# Designing a nanobody against a plant amidotransferase domain protein

The target was an Asn/Gln amidotransferase domain-containing protein from Zingiberales, of which this sequence may be a single domain.

Target sequence: MKLIVDPAAIEALVDKVLAANPKQLEQYRAGKTRLQGFFAGQVMKESKGKANPLVLNKILGVKLKGES

Starting nanobody (VHH), numbered sequentially rather than by an antibody scheme: QVQLVESGGGLVQAGGSLRLSCAASGRTSSLADMGWFRQAQGKEREFVATIILKFGYTYYTNSVKGRFTISRDDATNTVYLQMNSLKPEDTAIYYCAAAKYFFPFNYYREEDVDYWGQGTQVTVSS

A model of the two together, with the target as the first chain:
Amino acid sequence: MKLIVDPAAIEALVDKVLAANPKQLEQYRAGKTRLQGFFAGQVMKESKGKANPLVLNKILGVKLKGES
Amino acid sequence: QVQLVESGGGLVQAGGSLRLSCAASGRTSSLADMGWFRQAQGKEREFVATIILKFGYTYYTNSVKGRFTISRDDATNTVYLQMNSLKPEDTAIYYCAAAKYFFPFNYYREEDVDYWGQGTQVTVSS
């Protein structure tokens, strides 16, 4: 299985997942920070397991912190 | 509910190897991750290793990289920790952990663990 390691490709998947899950994003911003794992799971599903998990979680951390 | 049962702990000389097992039973289809934490006497419980059950990705704390290998057997819902080149500082109670969400790699917190095993003692003598 070949990983997607391109940060731009993974960022696009993250943006799609965050946009598709606005209630969970609201809950994350309200303090349910464990929901980062929910978003990571959705990105892994969308990429059929090919998204690099370390790159994915780095990008999620930045996106989730920076959107206040 | 999920039950986790560890085995494989014991006493070993420095430089030796042990293989820990964690058998999961119950509603295991709800699990996203399984992994291992450890707690040395007088210290906080710390993350050791995790595996994403569906996709097989692994992550390790820095002090065990290259020495420990986590793996799984999906048919039996069993996760293994192969511990090689053991050092006295690896002495701890090792706990199996399981979670419903993917662990946020690099920053796994025990608050994110949904199920714990009872622990198995690993003692490494010099």
């Amino acid at each position: 299985m070949k990983l997607i390691v391109d940060p731009a490709a993974i960022e696009a998947l993250v943006d799609k997942v965050l946009a598709a899950n606005p209630k969970q994003l609201e809950q994350y911003r309200a303090g349910k920070t464990r929901l980062q794992g929910f978003f990571a799971g959705q990105v892994m599903k969308e990429s059929k397991g090919k998204a690099n998990p370390l790159v994915l979680n780095k990008i999620l951390g930045v996106k989730l912190k920076g959107e206040s | 509910q999920v039950q986790l049962v560890e085995s494989g702990g014991g006493l070993v000389q420095a430089g030796g190897s042990l293989r820990l097992s964690c058998a999961a039973s119950g509603r295991t289809s709800s699990l996203a991750d399984m992994g291992w934490f450890r707690q040395a006497q007088g210290k906080e419980r710390e993350f050791v290793a995790t595996i994403i059950l569906k996709f097989g990705y692994t992550y390790y704390t820095n002090s065990v990289k290259g020495r420990f290998t986590i793996s799984r057997d999906d048919a039996t819902n069993t996760v293994y920790l192969q511990m090689n080149s053991l050092k006295p500082e690896d002495t701890a109670i090792y706990y199996c952990a399981a979670a419903k969400y993917f662990f946020p790699f690099n920053y796994y917190r025990e608050e994110d663990v949904d199920y714990w095993g009872q622990g198995t003692q690993v003692t490494v003598s010099s």

All structures and effects described here were computed by a structure prediction model, and real binding may differ.

## CDR1 and position 101 of CDR3

The first variant made the replacement p.Ala32Ser in the binder's CDR1. Its parent, meaning the best design so far, was the starting nanobody, which had no reliably modelled position on the target and so no known contacts for Ala32. Here p.Ala32Ser kept predicted binding about steady. The serine found no lasting partner, so its added hydroxyl probably had nothing to offer, and the parent was retained.

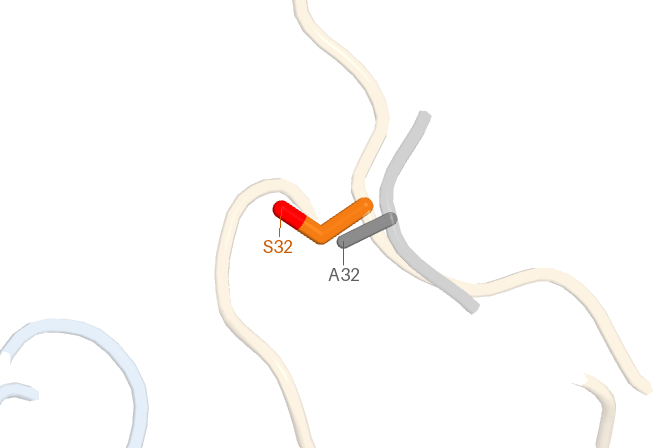
Close-up of p.Ala32Ser, with the old side chain in gray and the new one in orange; target residues, blue in these views, are too distant to be drawn here. Here and below, any dashes link polar atoms that lie close in one sampled model; the text follows the consensus of the predictions, so the two can differ.

In CDR3, p.Tyr101His exchanged a tyrosine of unknown contacts for a smaller, more polar ring. With this replacement, binding to the target was likely to be poorer. The variant's placement was uncertain too, leaving no contacts to explain the drop, and it was set aside.

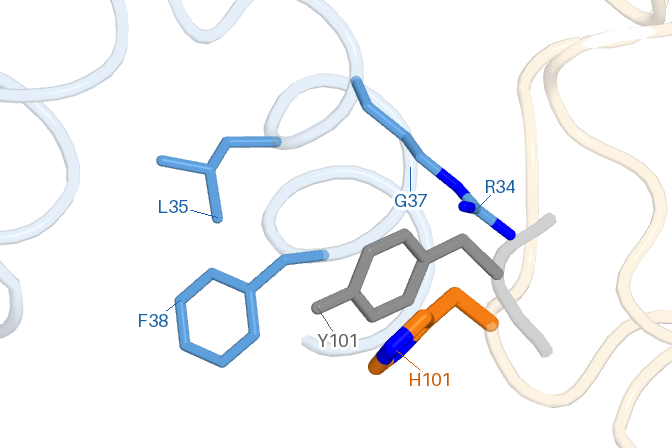
Position 101 in p.Tyr101His, shown with target Arg34, Leu35, Gly37 and Phe38.

At the same position, p.Tyr101Glu put a negative charge in place of the ring. Against the parent, this variant was predicted to be weaker, and it also failed to dock convincingly. Since both histidine and glutamate fell short, the position may need tyrosine's broad, largely nonpolar face. Tyr101 stayed.

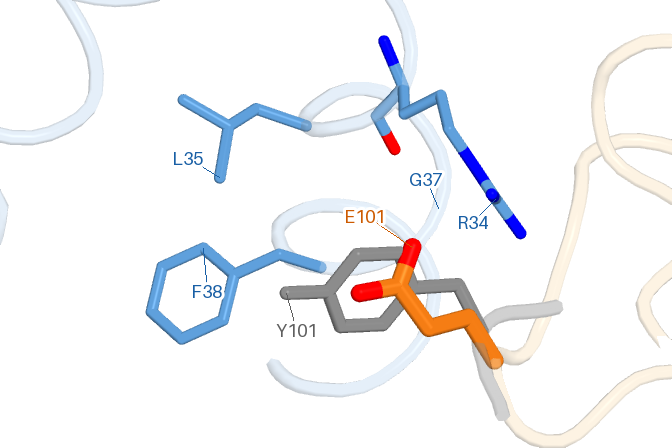
The p.Tyr101Glu replacement beside target Arg34, Leu35, Gly37 and Phe38.

## The CDR2 tyrosines and the ends of CDR3

The binder's Tyr57, in CDR2, likewise had no dependable contacts in the parent, and p.Tyr57Trp enlarged its ring. This left the binder's predicted hold on the target much as it was. The complex remained unsettled, so a bigger aromatic seemed tolerable without being useful. The parent was unchanged.

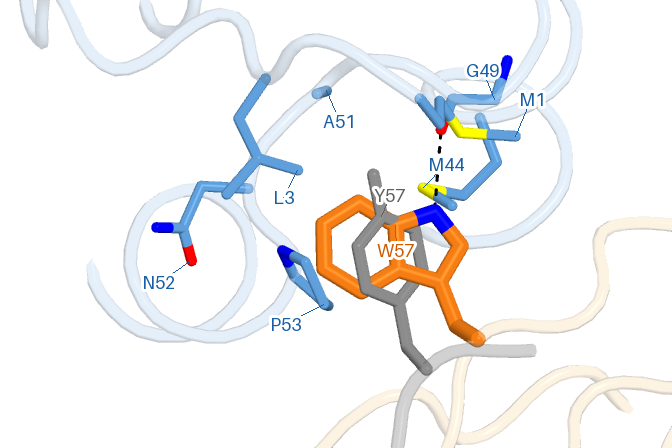
Close-up of p.Tyr57Trp with nearby target residues, including Leu3, Met44, Gly49 and Pro53.

The pair p.Tyr57Arg+p.Ala99Ile added a positive charge to CDR2 and a branched side chain near the start of CDR3, where Ala99's surroundings on the target were equally unknown. Here the replacements lowered predicted binding and were discarded. No trustworthy arrangement emerged, and the loss could not be assigned to either one.

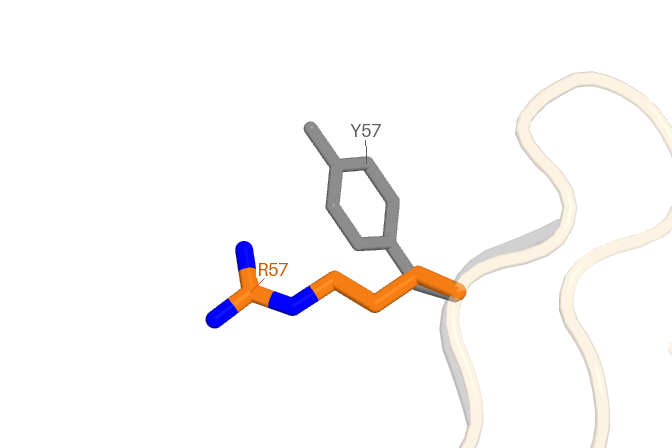
The p.Tyr57Arg replacement, with the old binder laid onto the new pose and no target residue near enough to draw.

Further along CDR2, p.Tyr59Arg replaced another tyrosine whose partners were undefined. If this replacement was made, binding was expected to be comparable. With the nanobody still not clearly placed, the tie said little about what position 59 preferred, and the tyrosine was kept.

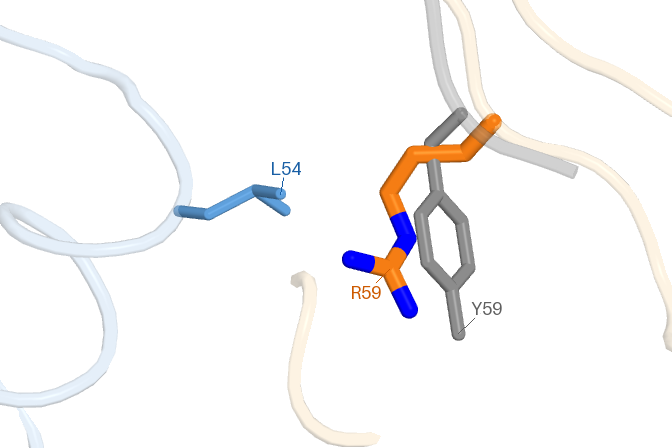
Position 59 in p.Tyr59Arg, next to target Leu54.

Back at Tyr57, still without assigned contacts, p.Tyr57Gln substituted a flexible, neutral amide. Compared with the parent, the prediction was for weaker binding, so the variant was dropped. It offered no reliable contacts, but the pattern suggested a preference for an aromatic ring: tryptophan had held level, while glutamine and the arginine-containing pair had not.

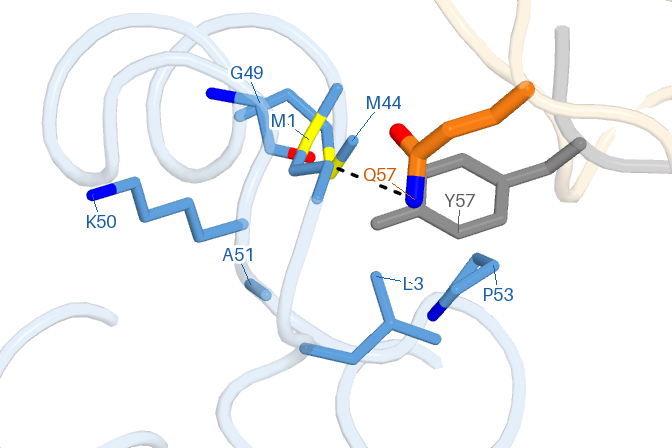
Close-up of p.Tyr57Gln among target residues including Leu3, Met44, Gly49 and Pro53.

Next, p.Ala99Glu+p.Asp112Trp introduced an acid near one end of CDR3 and exchanged an acid near the other for a bulky ring. Neither original residue had established partners. The pair left the modelled grip looser than the parent's. Docking was again uncertain and gave no explanation, and neither replacement was carried forward.

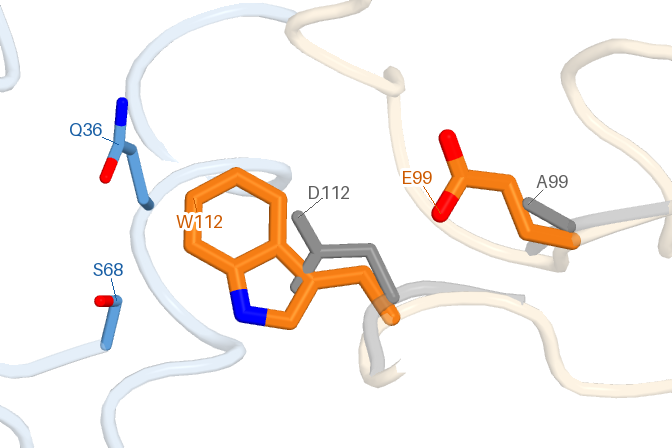
The p.Ala99Glu+p.Asp112Trp variant, with the old binder laid onto the new pose and target Gln36 and Ser68 drawn.

## CDR3 and the target's helices

In the middle of CDR3, p.Asn106Pro replaced an asparagine that had no defined contacts. Here the replacement raised predicted binding, and the variant became the new parent. The nanobody now had a pose from which contacts could be read, although Pro106 itself made no consistent contact at this stage. Proline restricts the backbone, so it may have helped by holding the loop in a shape that suited the target.

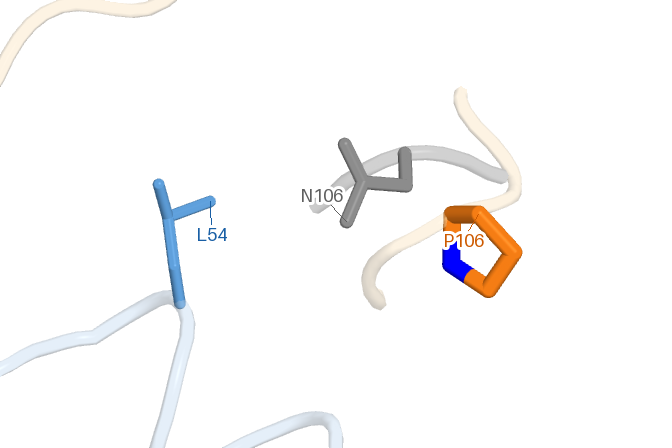
The p.Asn106Pro replacement near target Leu54.

In this parent, the binder's Phe102 lay against target Ala40, Gly41 and Met44, and p.Phe102Tyr added a hydroxyl to its ring. With that addition, binding was likely to be poorer. The model could no longer place the nanobody with confidence. A hydroxyl may have been awkward on this nonpolar patch with the loops as they then stood, though no contacts confirmed it. The parent kept Phe102.

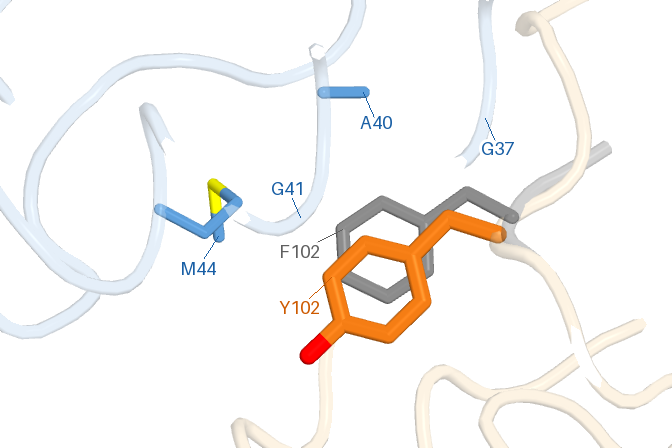
Close-up of p.Phe102Tyr with target Gly37, Ala40, Gly41 and Met44.

The binder's Tyr108 had no persistent contact with the target, and p.Tyr108Val made it much smaller. Relative to the parent, the variant was predicted to be stronger, and it took over as parent, with Pro106 retained.

Val108 did not engage the target either, but the interface shifted. Binder Phe102 reached target Gly37, and the backbone at binder Phe103 and Phe105 formed hydrogen bonds to target Asn57. In CDR2, Tyr57 lost its contact with target Met44 and its hydrogen bond to the Gly49 backbone, while Tyr59 left target Pro53. Removing the bulky ring plausibly let CDR3 settle closer to the helices, at some cost to CDR2.

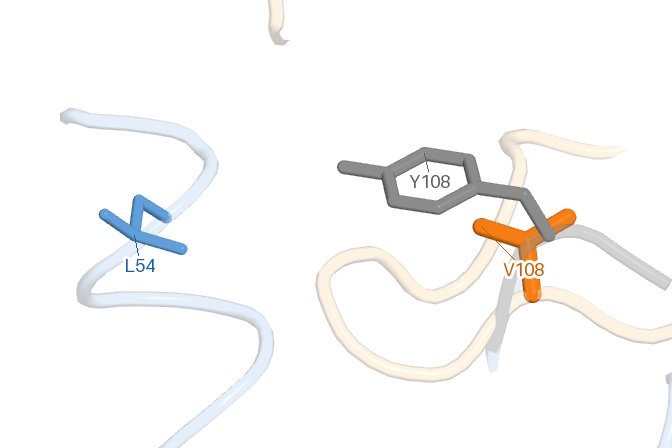
Position 108 in p.Tyr108Val, shown with target Leu54.

Binder Phe102 now covered target Gly37, Ala40, Gly41 and Met44, and p.Phe102Thr swapped it for a short, polar side chain. This left the predicted hold looser, and the variant was not kept.

Thr102 touched only Gly37, and the backbone bond from binder Phe103 to target Asn57 disappeared. Binder Ile52 picked up Met44 and Tyr57 regained its bond to the Gly49 backbone, apparently without making up the difference. Glycines leave a flat, exposed patch on a helix, which a ring can probably cover far better than threonine can.

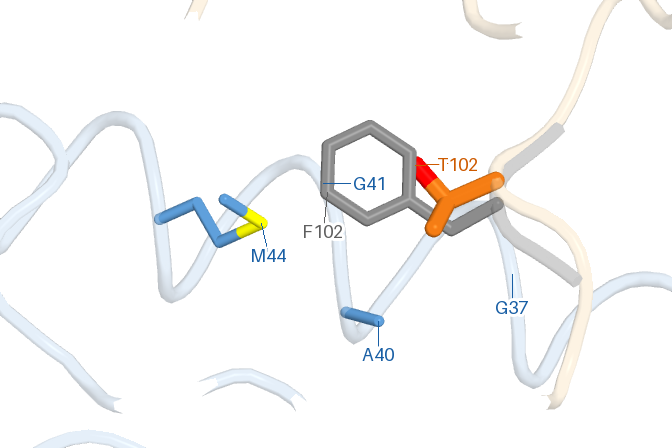
The p.Phe102Thr replacement beside target Gly37, Ala40, Gly41 and Met44.

By this point binder Pro106 rested on target Leu54, and Asp112 had a backbone hydrogen bond with target Arg34. Both were changed in p.Pro106Val+p.Asp112Tyr. Here the pair sharply lowered predicted binding and was rejected. The well-defined pose was lost. Freeing the loop from its proline and removing a negative charge near an arginine were both plausible causes, but the variant could not separate them.

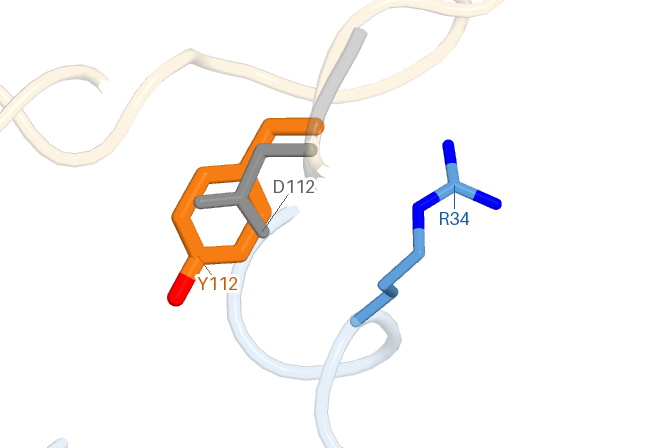
Close-up of p.Asp112Tyr, from the paired variant, with target Arg34.

The ring of binder Phe105 sat against target Pro53 and Leu54, while its backbone bonded to target Asn57. The replacement p.Phe105Leu kept the position hydrophobic but made it smaller. With leucine there, binding was expected to be better, and this variant became the parent.

Leu105 kept the backbone bond to Asn57 but gave up the packing on Pro53 and Leu54, and binder Phe103 lost its own bond to Asn57. The contacts therefore did not explain the gain. The ring may have been a crowded fit, a reminder that touching more of the target need not improve a design.

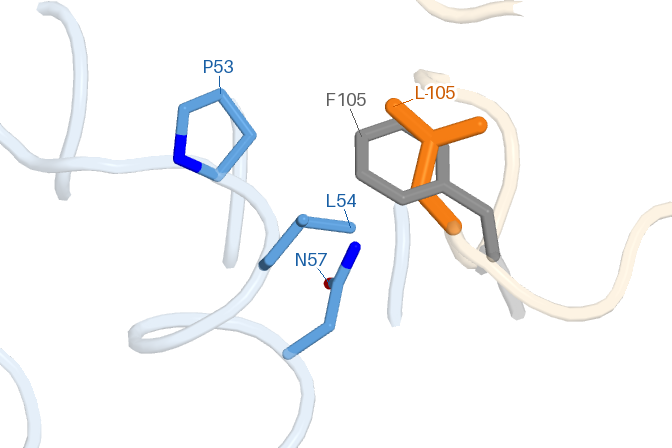
Position 105 in p.Phe105Leu, with target Pro53, Leu54 and Asn57.

## CDR2 and its neighbouring loops

The pair p.Ile52Met+p.Phe102Tyr spanned CDR2 and CDR3. In the parent, binder Ile52 touched target Pro53, and Phe102 still lay across Gly37, Ala40, Gly41 and Met44. Set against that parent, the variant was predicted to be stronger, and both replacements were carried forward.

Met52 stayed on Pro53, Tyr102 covered just Gly37 and Gly41, and binder Phe55 gained a contact with target Lys45. The same tyrosine had fared worse when tried alone, before Val108 and Leu105 were in place. The altered CDR3 may have made room for it, or the flexible methionine may have outweighed a continuing cost. Neither replacement could be credited individually.

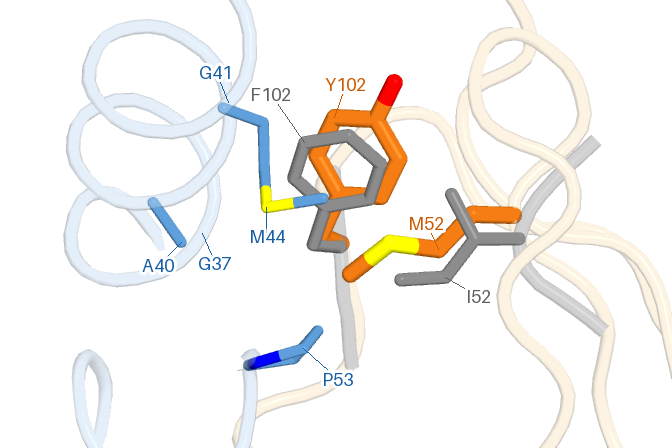
The p.Ile52Met+p.Phe102Tyr replacements with target Gly37, Ala40, Gly41, Met44 and Pro53.

In CDR1, p.Ala32Ser was tried again on this parent, where Ala32 made no regular contact with the target. It left the modelled hold about as it was. Ser32 also remained out of contact, suggesting that the position lay outside the interface. The parent kept its alanine.

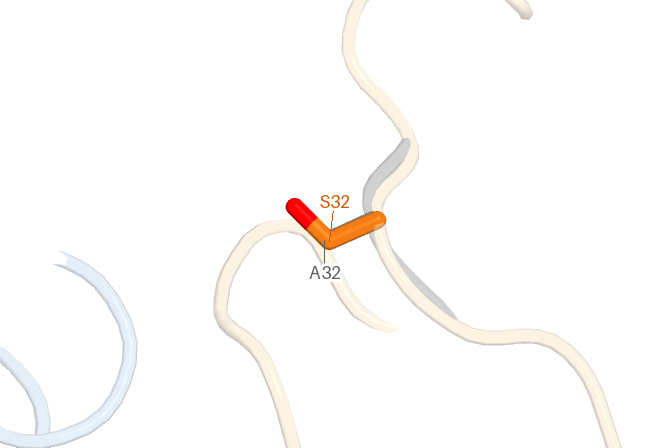
Close-up of p.Ala32Ser on the later parent, with no target residue close enough to be drawn.

In CDR2, binder Phe55 nestled against target Met44, Lys45 and Gly49, and p.Phe55Arg replaced its ring with a long, positively charged side chain. Here the replacement greatly lowered predicted binding, and the parent stood.

Arg55 kept only the contact with Gly49, while binder Tyr102 shifted from target Gly37 to Ala40. Phenylalanine can lie against methionine and the hydrocarbon stem of lysine. Arginine probably forfeited that fit and also brought its charge close to target Lys45 and Lys48.

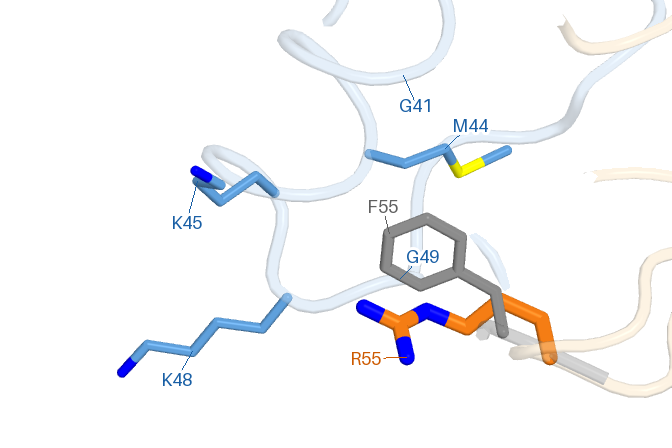
The p.Phe55Arg replacement among target Gly41, Met44, Lys45, Lys48 and Gly49.

## The whole interface

The best design overall carried p.Ile52Met+p.Phe102Tyr+p.Phe105Leu+p.Asn106Pro+p.Tyr108Val. It was predicted to bind far better than the starting nanobody, and its interface was modelled with confidence.

Final sequence: QVQLVESGGGLVQAGGSLRLSCAASGRTSSLADMGWFRQAQGKEREFVATIMLKFGYTYYTNSVKGRFTISRDDATNTVYLQMNSLKPEDTAIYYCAAAKYYFPLPYVREEDVDYWGQGTQVTVSS

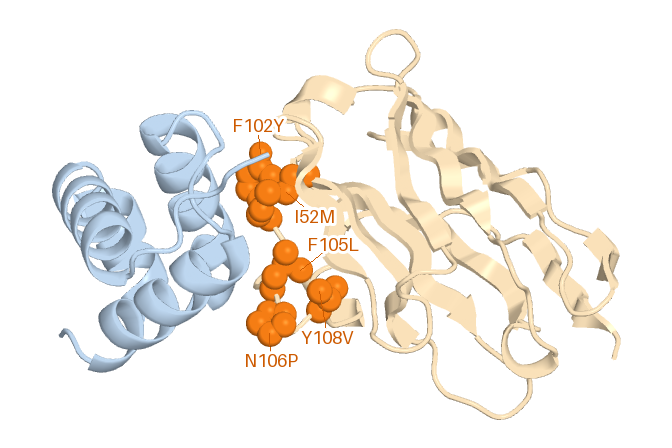
The whole final complex, with the target in pale blue, the binder in pale orange and side chains that differ from the start as orange spheres.

For this target, the predictions favored aromatic side chains laid across a mostly helical surface. In CDR3, binder Tyr101 met target Arg34, Leu35, Gly37 and Phe38, while a ring at 102 covered target Gly37 and Gly41; whether tyrosine or phenylalanine was best there remained open. In CDR2, binder Phe55 lay on target Met44, Lys45 and Gly49, and Tyr57 on target Leu3 and Pro53. Binder Met52 and Tyr59 added packing on target Pro53 and Leu54, respectively, though their side-chain requirements were less clear.

The shape of CDR3 also seemed to matter. The models preferred proline at 106, ultimately resting on target Leu54, and smaller hydrophobic residues than the original rings at 105 and 108. Polar anchoring came from a backbone hydrogen bond between binder Leu105 and target Asn57, and from target Arg34, which had a backbone hydrogen bond with binder Asp112 and a salt bridge with Asp114. That makes an acid at 114 sensible to keep, although it was never varied.

The predictions argued against a positive charge at 55, against trading the rings at 57, 101 or 102 for smaller polar residues, and against replacing Pro106 and Asp112 together. They favored keeping the aromatic contacts intact and adjusting the CDR3 residues that appeared to position them.